Researcher: A lysine stands among glutamates and leucines on a helix of our target, the bacterial Fe2+ transport protein FeoA. The binder is a nanobody, and numbering is sequential along each chain.

Target: MIFRSRRAAKALAHHEHEIGCTSLCCAKSGQSLCVTRLCGGANECAKLRELGVREGALVTVLQHGTPILIRIDGARFGIGQSAAENVLCDVIG

Starting nanobody: EVQLVESGGGLVQPGGSLRLSCAASGRTFSSLGMGWFRQAPGKGRELVASIFKDGSITYYPDSVEGRFTISRDNAKRMVYLQMNSLRAEDTAVYYCAADDGDGGFVDYNYWGQGTQVTVSS

How do they meet?

Modeller: The nanobody's CDR2 and adjoining framework pair with a target strand running from R76 to I79, while side chains from CDR2 and CDR3 reach the helix bearing that lysine, K47. All structures and outcomes here are computed, and none is confirmed by experiment.

Researcher: The first round is S56->R in CDR2, where serine makes a backbone hydrogen bond with target G80. What is the expected effect?

Modeller: It is expected to diminish binding. No reliable pose emerges, and arginine may be too bulky where the backbones approach so closely.

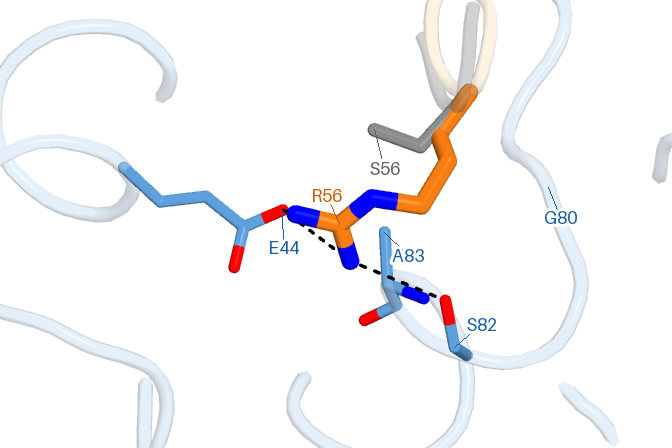
S56->R near target E44, G80, S82 and A83, with the old side chain gray, the new one orange and target residues blue. Here and below, any dashes link polar atoms that lie close in one sampled model; the text follows the consensus of the predictions, so the two can differ.

Researcher: G101 in CDR3 has no steady contact with the target. Would G101->Y tighten or loosen the grip?

Modeller: Loosen it, by prediction, leaving the binder's placement uncertain. Contacts don't explain this, though the loop may need glycine's flexibility.

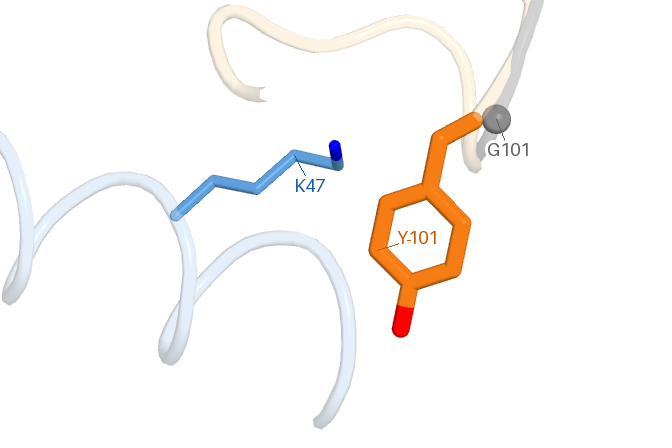
G101->Y laid onto the earlier design's pose, near target K47.

Researcher: T58 in CDR2 hydrogen bonds to the backbone of target G78. Will the target be bound less tightly after T58->H?

Modeller: Yes, less tightly in the prediction, with no dependable pose. Threonine suits an extended strand and offers a short hydroxyl, and histidine probably replaces neither feature.

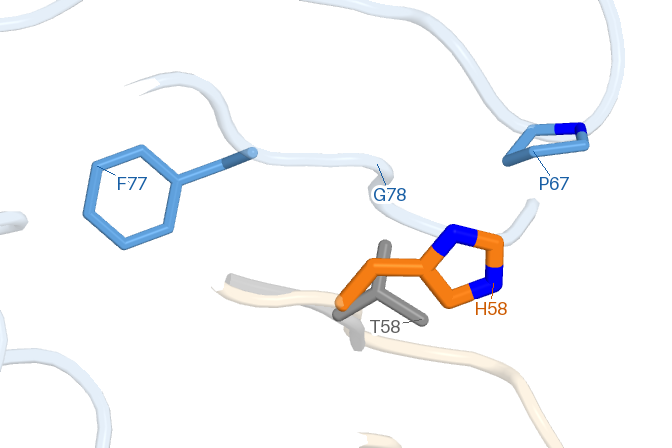
T58->H with target P67, F77 and G78.

Researcher: D102 in CDR3 rests against target K47. Does D102->G improve binding?

Modeller: No, predicted binding is worse, and the complex is poorly defined. Removing a negative charge beside the lysine plausibly costs some attraction.

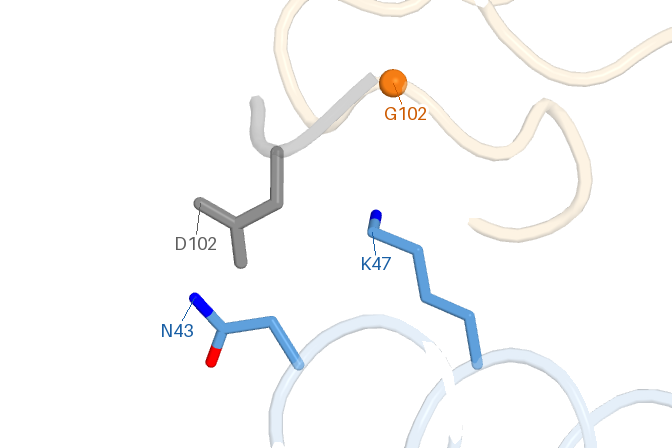
D102->G laid onto the earlier design's pose, with target N43 and K47.

Researcher: F52 in CDR2 lies against target E44 and L48. Does F52->Y reduce affinity?

Modeller: Yes, it reduces the computed affinity, and no clear pose results. Tyrosine adds only a hydroxyl, which suggests that the spot lacks room or a partner for a polar group.

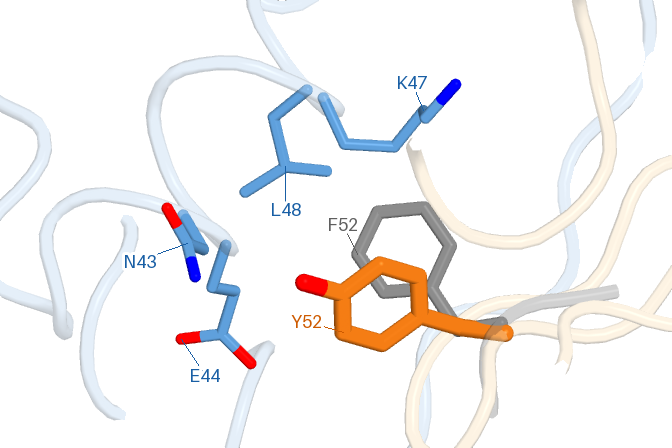
F52->Y with target N43, E44, K47 and L48.

Researcher: I57 in CDR2 nestles among target L48, I79 and A83. How does I57->L compare with the parent sequence, our best design so far?

Modeller: It falls short in predicted affinity and has no convincing placement. Leucine is equally large and similarly hydrophobic, so the position of the branch probably matters.

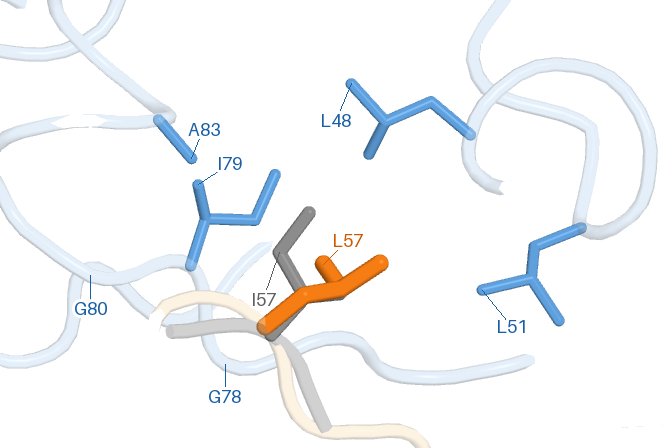
I57->L among target L48, L51, I79 and A83.

Researcher: Back to binder T58 and its hydrogen bonding with target G78. What should we expect from T58->I?

Modeller: Weaker binding is expected, and the arrangement is uncertain. Isoleucine keeps threonine's strand-friendly branching but lacks its hydroxyl, pointing to that group as useful.

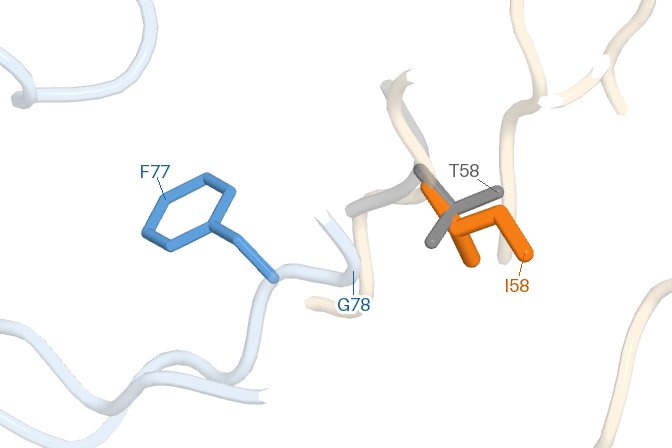
T58->I beside target F77 and G78.

Researcher: Would I57->Y, replacing the isoleucine that touches target L48, I79 and A83, tighten or loosen the hold?

Modeller: Loosen it, as modelled. There is no trustworthy pose to inspect, but a large ring with a polar tip probably fits this hydrophobic patch poorly.

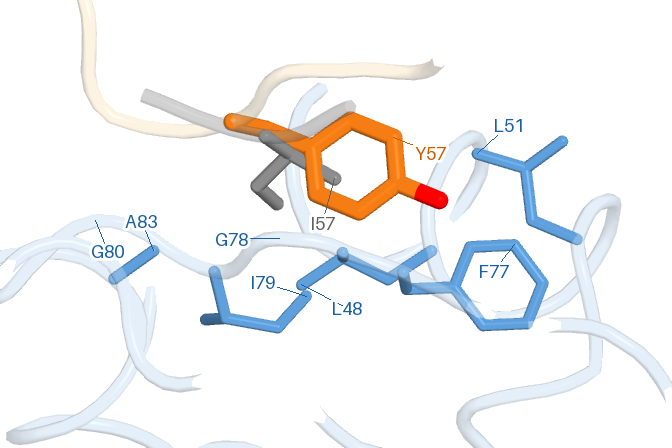
I57->Y with target L48, L51, F77, I79 and A83.

Researcher: Y59 in CDR2 covers target A75 and F77. Is the target held less tightly after Y59->N?

Modeller: Yes, the predicted hold is weaker, and the binder finds no definite position. Small, polar asparagine likely cannot cover the nonpolar surface that the ring does.

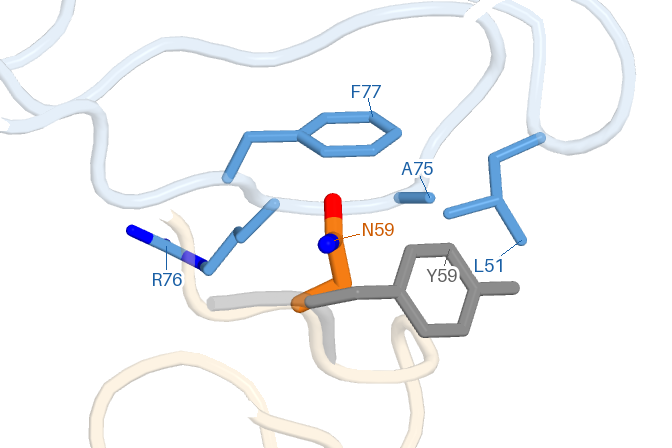
Y59->N laid onto the earlier design's pose, with target L51, A75, R76 and F77.

Researcher: The parent sequence is still the starting one, where G33 in CDR1 makes no consistent target contact. Does G33->I improve binding?

Modeller: Yes, predicted binding improves, and the mutation is carried forward. I33 only grazes target K47, while target L51 gains contact with binder F52 and loses it with binder F105. The benefit may be indirect, with isoleucine adjusting how its neighbours sit.

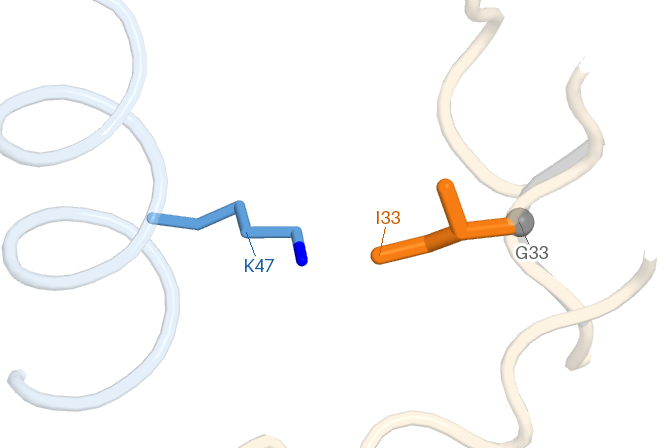
G33->I beside target K47.

Researcher: In this parent sequence, D99 in CDR3 forms a salt bridge with target K47. Does D99->W lower affinity?

Modeller: Yes, predicted affinity drops sharply, with no credible pose. Tryptophan removes the charge pairing and adds considerable bulk, and either could be responsible.

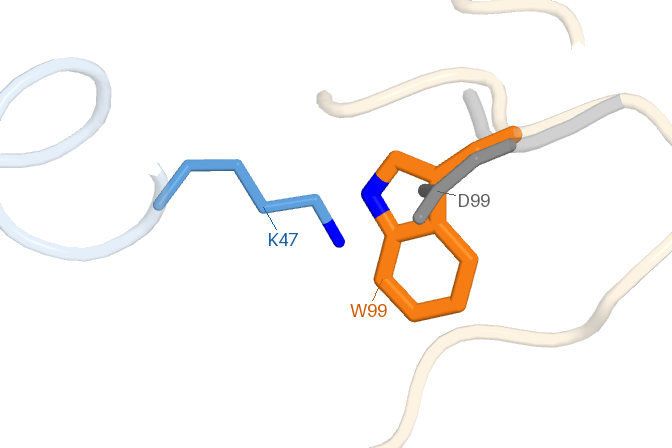
D99->W laid onto the earlier design's pose, beside target K47.

Researcher: Binder Y59 now touches target L51 as well as A75 and F77. How does Y59->M compare with the parent sequence?

Modeller: It falls far short in predicted affinity. M59 still meets target A75 and F77 but not L51, and binder Y60 stops leaning on target R76. Binder D62 gains a salt bridge to target R71 and a backbone hydrogen bond to target G74, which apparently cannot compensate. The aromatic ring seems better at spanning helix and strand.

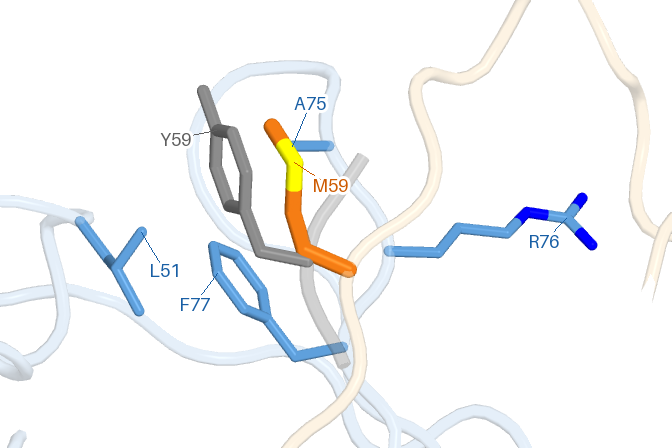
Y59->M with target L51, A75, R76 and F77.

Researcher: V106 in CDR3 has no stable contact with the target. What is the expected effect of V106->I?

Modeller: It is expected to enhance binding, and it joins G33->I in the parent sequence. I106 lies against target K47, E50 and L51, with a backbone hydrogen bond to E50. The extra carbon probably helps the loop settle onto the helix.

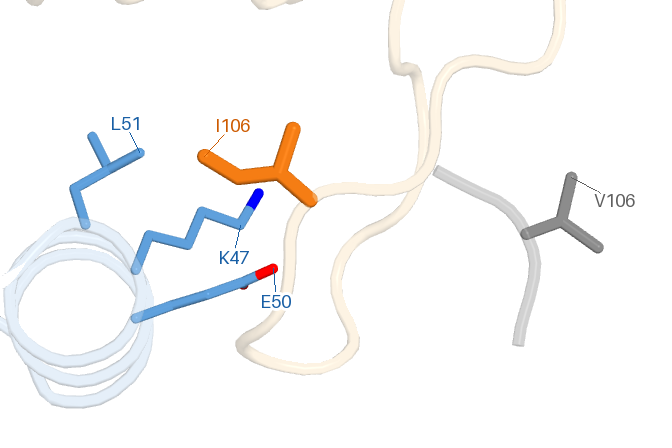
V106->I with target K47, E50 and L51, the old binder laid onto the new pose.

Researcher: Binder F52 now contacts target E44, K47, L48 and L51. Would F52->Y tighten or loosen the grip in this background?

Modeller: Loosen it greatly, the prediction says, and again the pose is unresolved. Losing in both backgrounds suggests that the hydroxyl itself is unwelcome here.

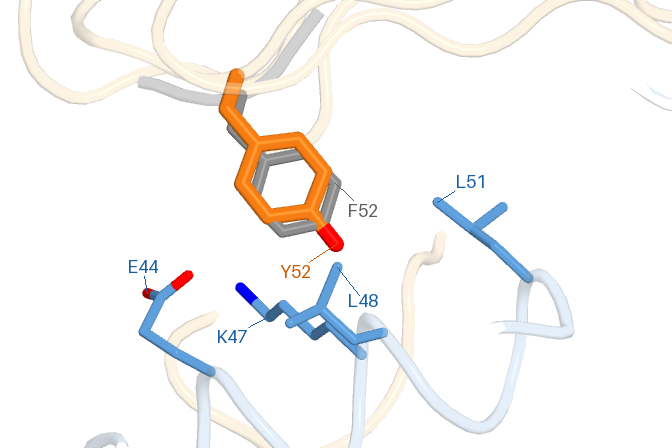
F52->Y with target E44, K47, L48 and L51.

Researcher: I57->G removes the binder side chain that meets target L48, I79 and A83. Will binding be less tight?

Modeller: Yes, far less tight by prediction, with no settled placement. Glycine likely leaves a hydrophobic gap and makes the paired strand floppier.

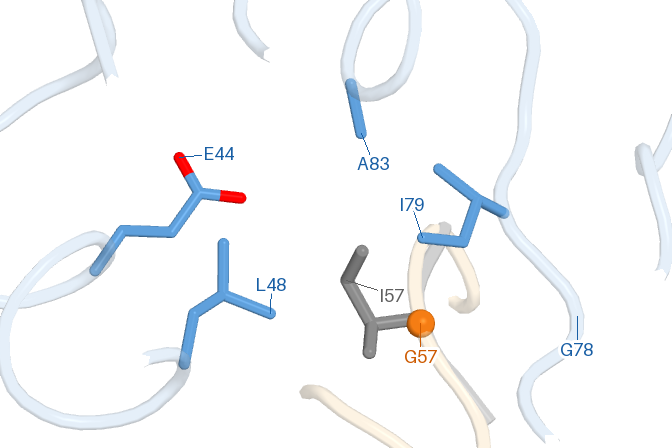
I57->G laid onto the earlier design's pose, with target E44, L48, I79 and A83.

Researcher: Does I57->F, replacing the same isoleucine against target L48, I79 and A83, improve binding?

Modeller: No, modelled binding is much worse, and the docking is unreliable. With leucine, tyrosine and glycine also losing, the patch appears to select isoleucine's shape beyond mere hydrophobicity.

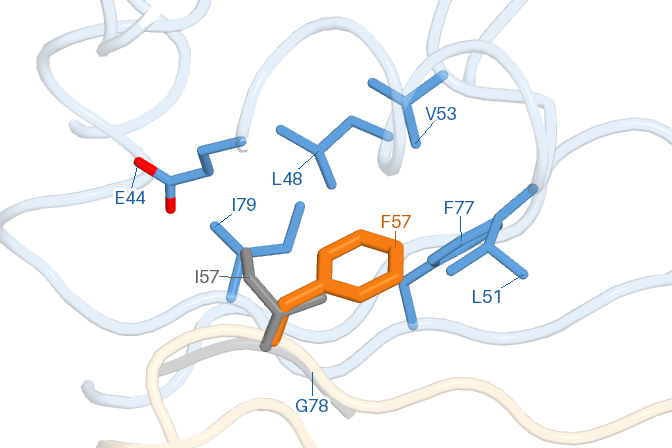
I57->F among target L48, L51, V53, F77 and I79.

Researcher: G104 in CDR3 just brushes target N43, A46, K47 and E50. Does G104->Y reduce affinity?

Modeller: No, it raises predicted affinity, and the mutation is kept. Y104 rests on target N43 and A46, and binder G103 gains a backbone hydrogen bond to target K47. The ring probably covers exposed helix surface while steadying the loop.

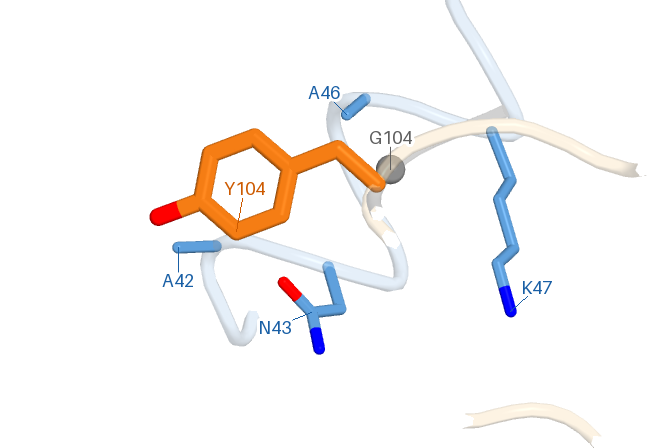
G104->Y with target A42, N43, A46 and K47.

Researcher: Which design is best overall?

Modeller: The one combining G33->I, V106->I and G104->Y. It is predicted to bind far better than the start, and its interface is modelled with confidence.

Final nanobody: EVQLVESGGGLVQPGGSLRLSCAASGRTFSSLIMGWFRQAPGKGRELVASIFKDGSITYYPDSVEGRFTISRDNAKRMVYLQMNSLRAEDTAVYYCAADDGDGYFIDYNYWGQGTQVTVSS

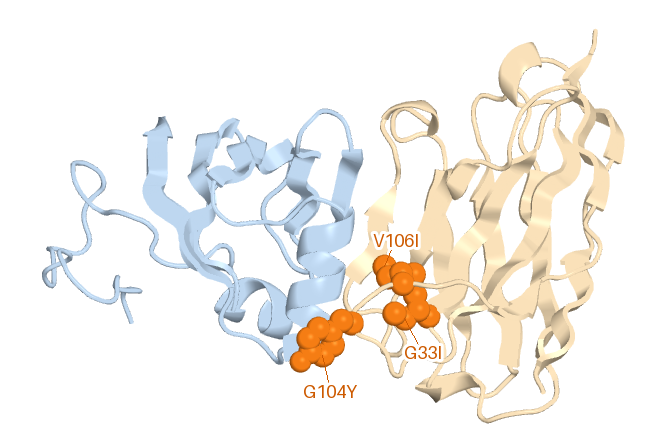
The final complex, with the target pale blue, the binder pale orange and side chains that differ from the start as orange spheres.

Researcher: What does this target want from a binder?

Modeller: The predictions favor a binder that pairs with the strand and covers the neighbouring helix. Binder S56, T58 and Y60 bond backbone to backbone with target G80, G78 and R76, respectively. Side chains seem to matter even there, with small serine preferred over arginine at 56, and hydroxyl-bearing threonine over histidine or isoleucine at 58.

Beside that pairing, they favor closely fitted hydrophobic groups. In the final design, binder F52 meets target E44, K47 and L51, binder I57 meets target E44, L48 and A83, and the ring of binder Y59 spans target L51, A75 and F77.

On the helix, target K47 is the focus. It takes a salt bridge from binder D99 and hydrogen bonds from the backbones of binder G101 and G103, while binder I33 and I106 lie against it and Y104 covers the helix nearby. Every predicted gain comes from a larger aliphatic or aromatic side chain at a position with little or no contact, although G101->Y shows that not every such position accepts one.

The predictions argue against removing the binder's acidic D99 or D102, adding a hydroxyl to F52, trading away the ring of Y59, or changing the size or branching of I57.